# Talking to a Mixed Surface: A Small Helical Binder on a PLAT Domain

Our chemical problem is a surface that will not settle on one character. The target is a PLAT domain-containing protein from Alphaproteobacteria, and the site lies mostly on its β-strands. Oily side chains sit there beside polar ones, with acidic and basic groups close by. How does a small protein cover the oily parts without stranding the polar and charged ones?

Target sequence: MPKLTSARITFQTGDDDKRKESSLDIAVRDKSDQLVARAVDSYGLFDNNTVNGPFDLEILDPVDISRVKMGGSLVLSWTPWAGGIGNTDEWHFSLALDLAFADGEHVAIQEDGLRLTAGQPTLTFGL

The binder is a minibinder of 73 residues, built from helices. Every structure and every binding effect in this talk is computed; none has been measured.

Starting binder sequence: NRMSEKERIAYIRERFERYAKESGADLDPNLEEILEDVLAEALARLEKEGGYSPQKIEFATWAAYVKVRSEQQ

Predicted complex (target, then binder):
């Protein structure tokens, strides 16, 4: 059965940057909401209109494709920097996620026009 | 004068081949088979976004690669 061999994510930042003080929690989950791959990292600054990545996620459970395809999820959570009164830190971006399996199959998503904010610090995408 | 579609595809291909070598995607045995589809998809994205900066090309080619690769299944 084809097992997950790599999980990579690439970001393209729009006109509102990711500050170096903020951190990002990236999780890939299977159909049963079990953690398959993850990263938690500051990644530093993603400047306006730059591309950052691809970043490798740590594979915690190299599941077969049937556990992820059509029911798994990608979950992004971030901790914005808490600078001063009236925290308005936001990150505007697009992403591309690529999950590669041992038989050469891929499960992938591409999303545009995304925002993470202090008021909406989590985004979830179906695989 | 604006670049022709053929010239735009050639430019995108040159940039993508460089990025693919740096990332190891050039080792994908299926890349040659799908390359034309990847470039066409990347061009369509770039035309919608209205720009051909190196950063936009890099993301557009990665997005196109993952999309086309997943559709082969």
């Amino acid at each position: 059965m084809p097992k997950l061999t790599s999980a990579r994510i690439t970001f393209q930042t729009g006109d509102d940057d990711k500050r170096k003080e903020s951190s990002l929690d990236i999780a890939v989950r299977d159909k049963s909401d079990q953690l398959v791959a993850r990263a938690v990292d500051s990644y530093g600054l993603f400047d306006n209109n730059t591309v950052n990545g691809p970043f490798d996620l740590e594979i915690l459970d190299p599941v077969d494709i049937s556990r992820v395809k059509m029911g798994g999820s990608l979950v992004l959570s971030w901790t914005p920097w808490a600078g001063g009164i009236g925290n308005t830190d936001e990150w505007h971006f697009s992403l591309a996620l690529d999950l590669a399996f041992a038989d050469g199959e891929h499960v992938a998503i591409q999303e545009d026009g995304l925002r993470l904010t202090a008021g909406q610090p989590t985004l979830t995408f179906g695989l | 004068n604006r670049m022709s579609e053929k010239e735009r595809i050639a430019y995108i291909r040159e940039r993508f081949e460089r990025y693919a070598k740096e990332s190891g995607a050039d080792l994908d045995p299926n890349l040659e088979e799908i390359l034309e589809d990847v470039l066409a998809e990347a061009l369509a994205r770039l035309e919608k976004e209205g720009g051909y900066s190196p950063q936009k090309i890099e993301f557009a080619t990665w997005a196109a690669y993952v999309k086309v690769r997943s559709e082969q299944q």

This starting design has no settled predicted placement on the target, so at first we cannot say which residues touch what. Each candidate changes the best design so far and is compared with it.

## The third helix and the first

We begin on the binder's third helix, with aspartate in place of Glu58. The predicted binding outlook is neutral, and the best design so far stays as it is. Both side chains are acidic, and aspartate is just one carbon shorter. Neither version has a dependable placement, so no contact can be credited or blamed. The retained charge may be why so little changes.

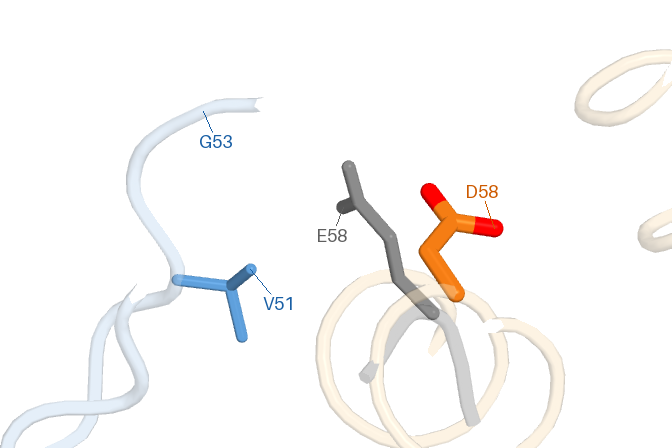
Aspartate in place of the binder's Glu58, with the old side chain gray, the new one orange, and the target's Val51 and Gly53 blue. In every panel, a dashed line is a polar contact in that particular model; a bond that most other predictions lack is treated as absent in the text.

Further along the same helix, the next edit is isoleucine in place of Val66. This variant is predicted to keep its affinity, and valine stays. Isoleucine adds a little oily bulk to a side chain that is already oily. With no reliable pose before or after, we can only infer that this is a mild change in character.

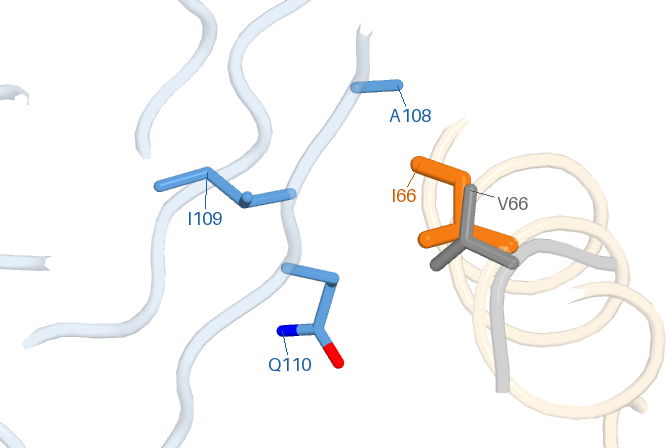
Isoleucine in place of the binder's Val66, the old binder laid onto the new pose, with the target's Ala108, Ile109 and Gln110.

Now leucine in place of Lys56, also on the third helix. After this edit, the binder likely binds as before, so lysine is kept. The swap is not subtle: a positive charge goes and an oily side chain arrives. Still, the model places neither version firmly, and the contacts cannot tell us why the change is tolerated.

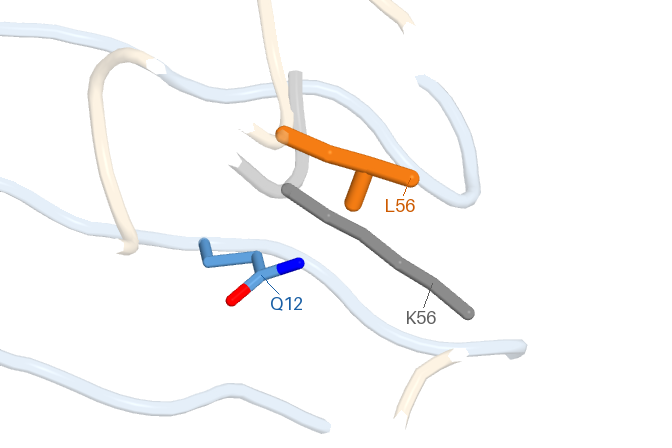
Leucine in place of the binder's Lys56, with the target's Gln12.

On the first helix, the edit is methionine in place of Glu5. Regarding the target, this variant is predicted to be as good a binder as the best design so far, which remains unchanged. A negative charge gives way to a flexible, oily chain. Neither version offers a trustworthy contact, so perhaps the charge at this position simply matters little.

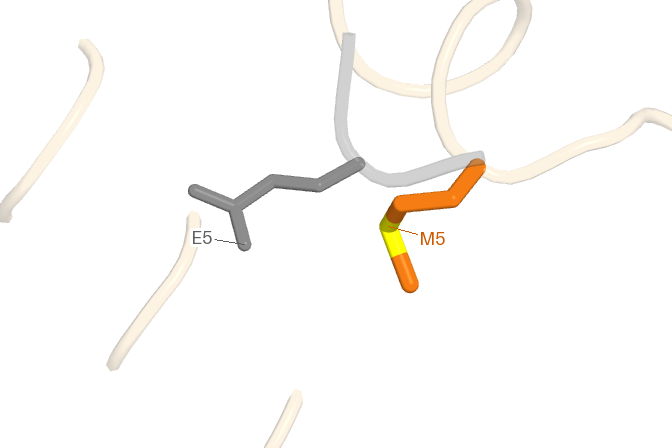
Methionine in place of the binder's Glu5, the old binder laid onto the new pose, with no target residue close enough to be drawn.

## The second helix and the middle of the third

Position 45 is on the second helix, and the edit is asparagine in place of Arg45. With it, the overall complex is modelled as more loosely bound, and arginine stays. Asparagine is polar but shorter and uncharged. The placement is unsettled on both sides of the swap, so we cannot name a lost partner. The missing positive charge is a reasonable suspect.

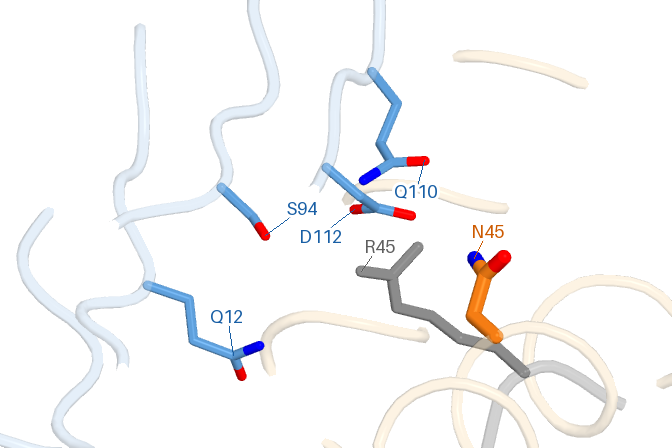
Asparagine in place of the binder's Arg45, with the target's Gln12, Ser94, Gln110 and Asp112.

The same position then receives glutamine in place of Arg45. From what the model says, this edit likely diminishes binding too, and arginine is kept again. Glutamine is longer than asparagine but equally neutral, so extra length alone does not rescue the position. That fits the charge idea, though there is still no firm pose to test it against.

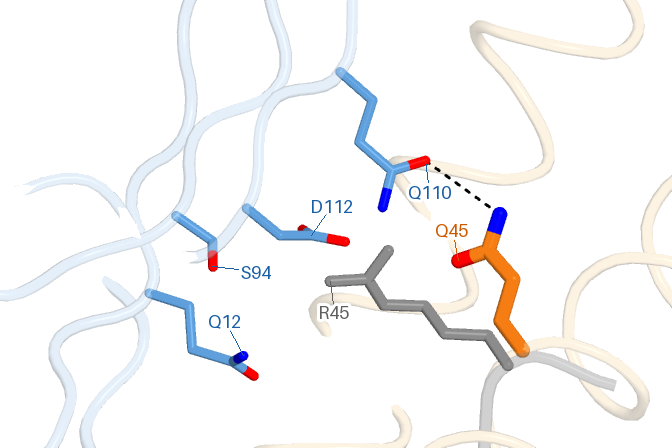
Glutamine in place of the binder's Arg45, with the target's Gln12, Ser94, Gln110 and Asp112.

Back on the third helix, we try threonine in place of Phe59. The predicted binding outlook is negative, and the best design so far does not change. A large aromatic ring becomes a small side chain with a hydroxyl. We have no settled contacts to compare, but the loss of oily surface is a plausible cause.

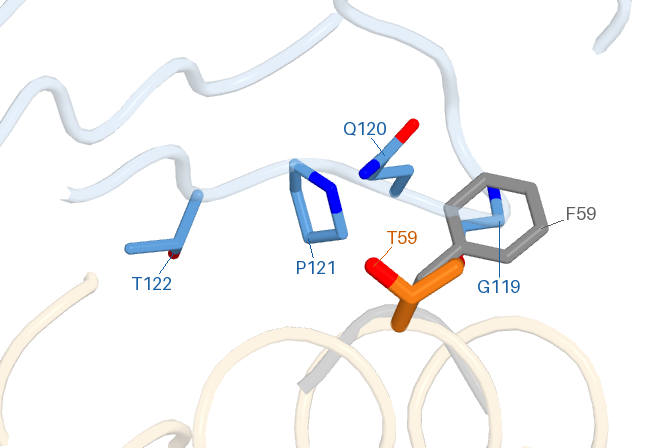
Threonine in place of the binder's Phe59, the old binder laid onto the new pose, with the target's Gly119, Gln120, Pro121 and Thr122.

A gentler swap follows at that position: leucine in place of Phe59. This variant is also predicted to lose affinity, so phenylalanine stays. Leucine is oily, like phenylalanine, but has no aromatic ring. Being oily may therefore not be enough here, although the unsettled poses leave that as a guess.

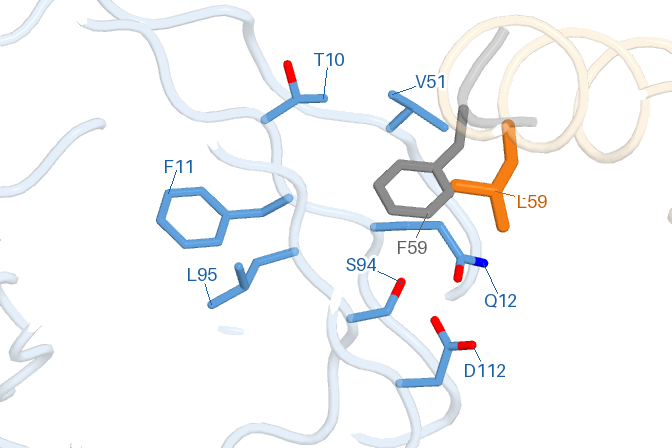
Leucine in place of the binder's Phe59, with the target's Thr10, Phe11, Gln12, Val51, Ser94, Leu95 and Asp112.

## The far end of the third helix

We return to position 66 with proline in place of Val66. After this edit, the binder likely binds tighter, and Pro66 is carried forward. The model now commits to a placement, with the proline resting against the target's Asp98 and Ala108. Valine had no dependable contact to compare. Isoleucine, also oily but more flexible, brought no gain here, so proline's rigid ring may be what helps.

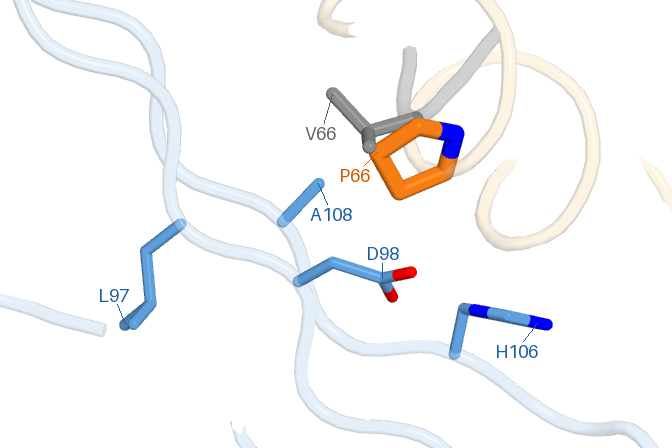
Proline in place of the binder's Val66, with the target's Leu97, Asp98, His106 and Ala108.

From here we can read contacts. The next edit is alanine in place of Ser70. Regarding the target, this variant is predicted to be as good a binder as the best design so far, and serine is retained. Ser70 lies against the target's His106, and alanine does the same. The hydroxyl is therefore probably not essential to this contact.

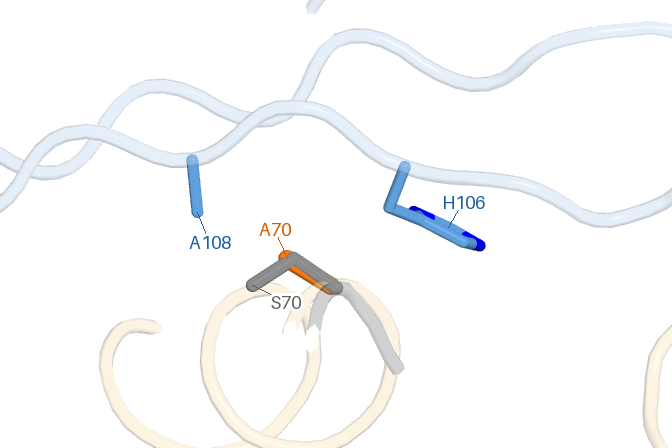
Alanine in place of the binder's Ser70, with the target's His106 and Ala108.

One residue earlier comes glutamate in place of Arg69. With it, the complex seems, by prediction, far more loosely bound, and arginine stays. The Arg69 side chain hydrogen-bonds to the backbone of the target's Gly104 and lies along His106. With glutamate, the settled placement disappears. Reversing the charge is the likeliest culprit.

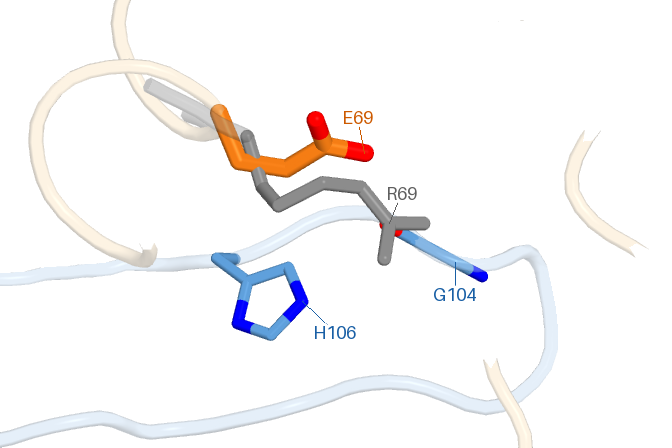
Glutamate in place of the binder's Arg69, with the target's Gly104 and His106.

## The third helix, middle and end

Now that the pose is defined, position 59 comes up again, with methionine in place of Phe59. From what the model says, this edit likely diminishes binding by a wide margin, and phenylalanine is kept. Phe59 nestles among the target's Thr10, Phe11, Gln12, Ser94, Leu95, Ala96 and Gln110. Methionine is oily and sizeable, yet the model no longer places the binder reliably. The missing aromatic ring may explain it.

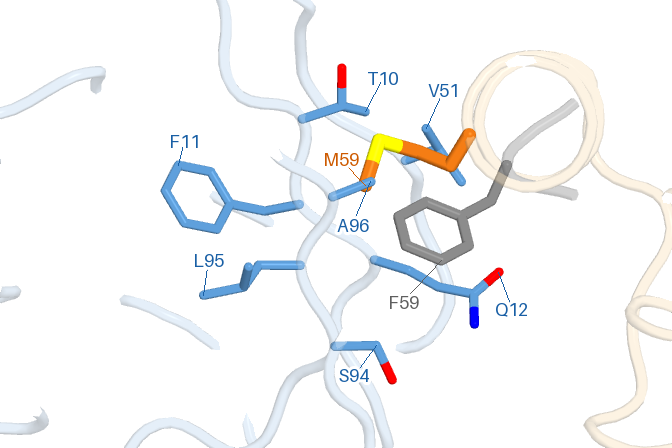
Methionine in place of the binder's Phe59, the variant laid onto the earlier design's pose, with the target's Thr10, Phe11, Gln12, Val51, Ser94, Leu95 and Ala96.

One turn earlier on the helix, the edit is leucine in place of Gln55. The predicted binding outlook is strongly negative, and glutamine stays. Gln55 only grazes the target's Gln12, Asn49, Thr50 and Val51, and with leucine the firm placement is gone. An oily side chain may sit poorly among these mostly polar neighbours, but such light contacts do not account for so large a drop.

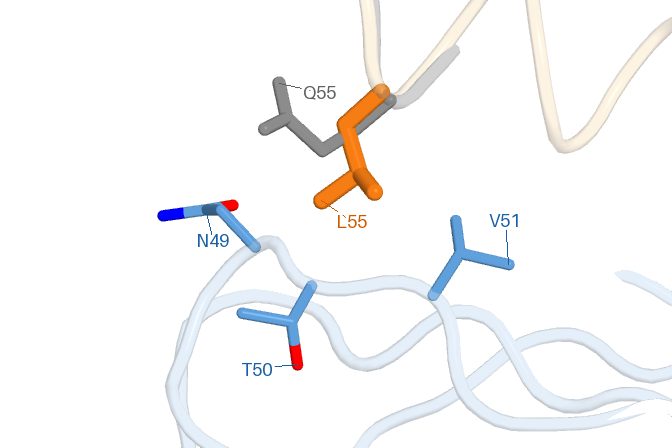
Leucine in place of the binder's Gln55, the variant laid onto the earlier design's pose, with the target's Asn49, Thr50 and Val51.

At position 69 we now test threonine in place of Arg69. This variant is predicted to lose much of its affinity, and arginine is retained. Again, what is at stake is the side chain's hydrogen bond to the Gly104 backbone and its contact with His106; again, no settled pose survives. Threonine is short and neutral, so it probably cannot do arginine's job.

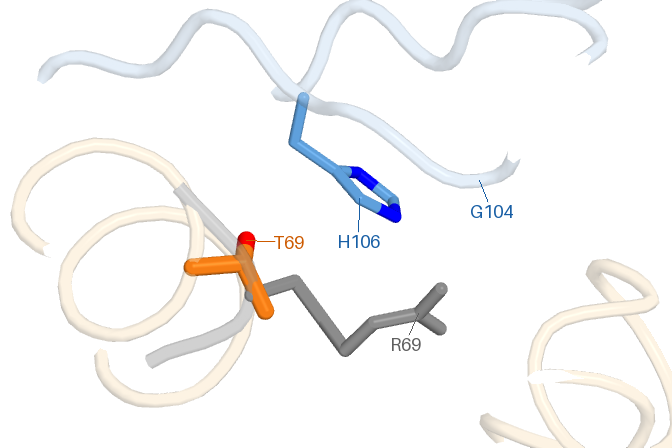
Threonine in place of the binder's Arg69, with the target's Gly104 and His106.

Then leucine in place of Phe59 returns, this time in the design that carries Pro66. After this edit, the binder likely binds much more loosely, and phenylalanine stays. The ring's broad contact, from Thr10 through Gln12 and across Ser94, Leu95, Ala96 and Gln110 of the target, has no reliable replacement. As with methionine, an oily chain without a ring seems insufficient.

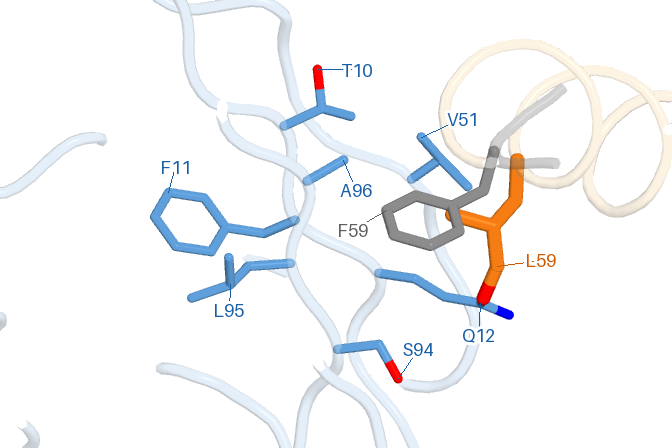
Leucine in place of the binder's Phe59, with the target's Thr10, Phe11, Gln12, Val51, Ser94, Leu95 and Ala96.

## Across the three helices

On the first helix, we look at proline in place of Glu22. Regarding the target, this variant is predicted to be a better binder than the best design so far, so Pro22 joins Pro66 in the design. Glu22 merely brushes the target's Arg8, and proline makes no steady contact at all. The gains appear elsewhere: the binder's Tyr19 now rests on Arg8, and its Tyr65 on His106. Proline may act indirectly by stiffening the local backbone, but the contacts do not prove it.

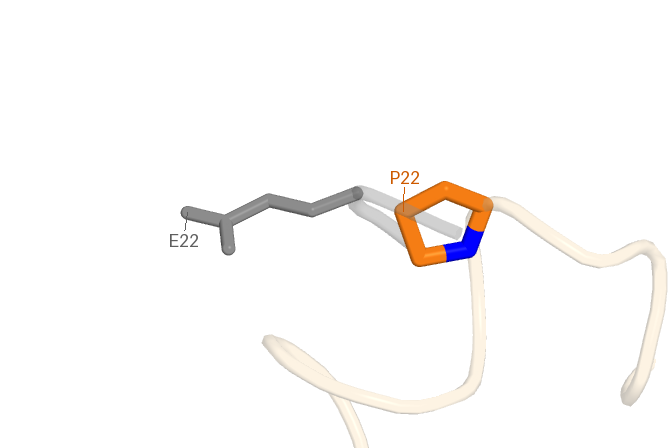
Proline in place of the binder's Glu22, with no target residue close enough to be drawn.

Position 69 now receives serine in place of Arg69. With it, the complex is modelled as more loosely bound, and arginine is kept. Serine does hold on to His106, touching it and hydrogen-bonding to it, but the bond to the Gly104 backbone is gone. Tyr19 also loses its contacts with the target's Arg8 and Pro54 and its hydrogen bond to Asp98. Meanwhile, the binder's Glu49 comes close to Asp112, a pairing of like charges. New contacts from Ala63 to Gln110 and from Pro66 to His106 do not make up the difference. Serine is probably too short to replace arginine.

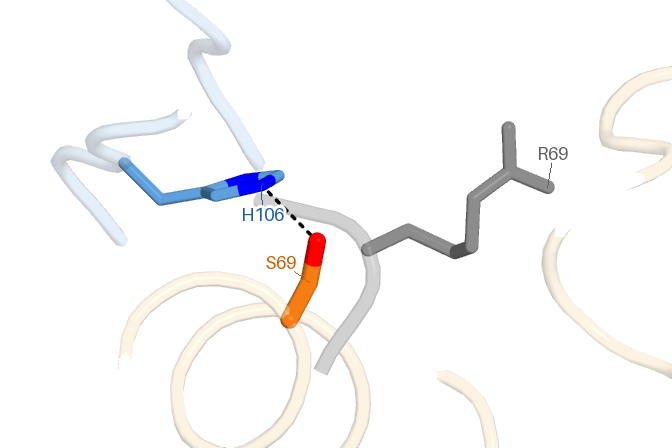
Serine in place of the binder's Arg69, the old binder laid onto the new pose, with the target's His106.

In the middle of the third helix, the edit is tyrosine in place of Trp62. From what the model says, this likely enhances binding greatly, and Tyr62 is carried forward. Oddly, the contact list shrinks. Trp62 touches the target's Thr10, Val51, Gly53 and Pro54, while tyrosine keeps only Thr10 and Pro54, and Phe59 gives up its contact with Val51. A smaller aromatic ring with a hydroxyl may suit this partly polar spot better, but the contacts alone do not explain so large a gain.

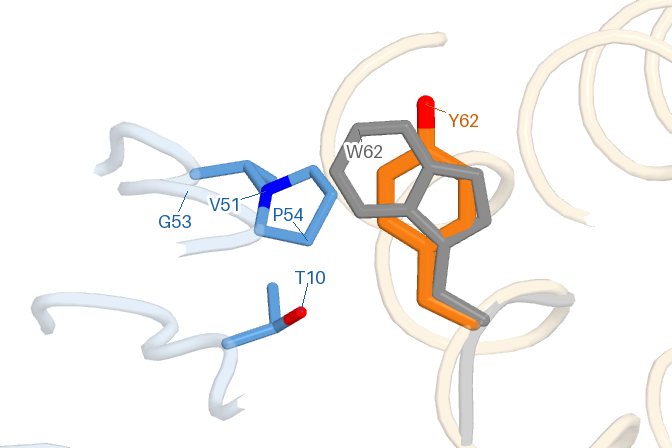
Tyrosine in place of the binder's Trp62, with the target's Thr10, Val51, Gly53 and Pro54.

Finally, on the second helix, consider glycine in place of Arg45. The predicted binding outlook is negative, and arginine stays. Here Arg45 has clear partners: a hydrogen bond to the target's Gln110 and a salt bridge with Asp112. Glycine has no side chain to make either. Ala63 now touches Gln110 and Lys67 hydrogen-bonds to it, but nothing listed replaces the salt bridge, which is the likeliest reason for the loss.

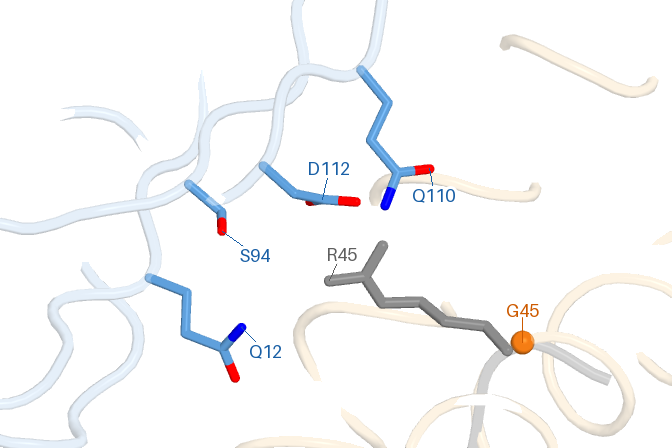
Glycine in place of the binder's Arg45, with the target's Gln12, Ser94, Gln110 and Asp112.

The overall best is therefore the starting design with Pro22, Tyr62 and Pro66. It is predicted to bind far better than the start, and its placement is now well defined.

Final binder sequence: NRMSEKERIAYIRERFERYAKPSGADLDPNLEEILEDVLAEALARLEKEGGYSPQKIEFATYAAYPKVRSEQQ

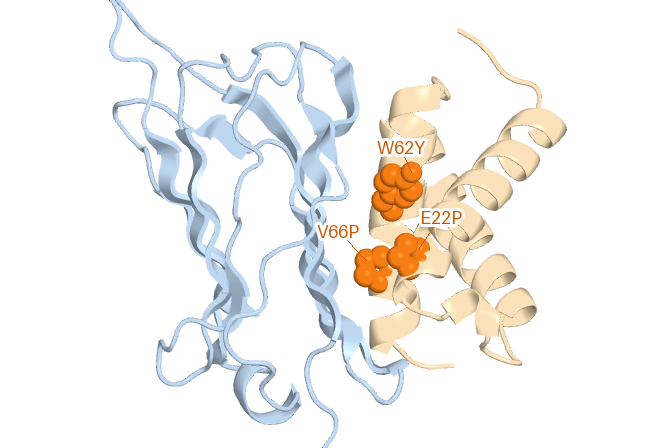
The whole final complex, with the target pale blue, the binder pale orange, and the side chains that differ from the start shown as orange spheres.

## What this target wants from a binder

The predictions favor an aromatic anchor at the center. Phe59 covers the oily strand surface around Phe11, Leu95 and Ala96, and threonine, leucine and methionine all fare worse in its place. Beside it, position 62 favors tyrosine over tryptophan, against Thr10 and Pro54.

Around that anchor, they favor two arginines. Arg45 answers the acidic Asp112 and also reaches Gln110; the neutral replacements asparagine, glutamine and glycine are all predicted to weaken binding. Arg69 reaches the Gly104 backbone and lies along His106; glutamate, threonine and serine all do worse, so a short or acidic side chain is best avoided there.

At position 66, against Asp98 and Ala108, proline is favored over valine, while isoleucine brings no gain. Proline at 22 is favored too, though it makes no steady contact itself. Position 70 needs only something small against His106, since serine and alanine look equivalent. Tyr19, which meets Arg8, Pro54 and Asp98, and Tyr65, on His106, appear to contribute, but neither is tested by substitution.

Leucine at position 55 is best avoided, on the strength of a single trial. The neutral results at positions 5, 56 and 58 come from before the placement settled, so they are weak evidence that those positions are free to change. The broad lesson is to give the oily strands an aromatic ring, meet the acidic edge with a positive charge, and remember that a longer list of contacts does not always mean a better predicted binder.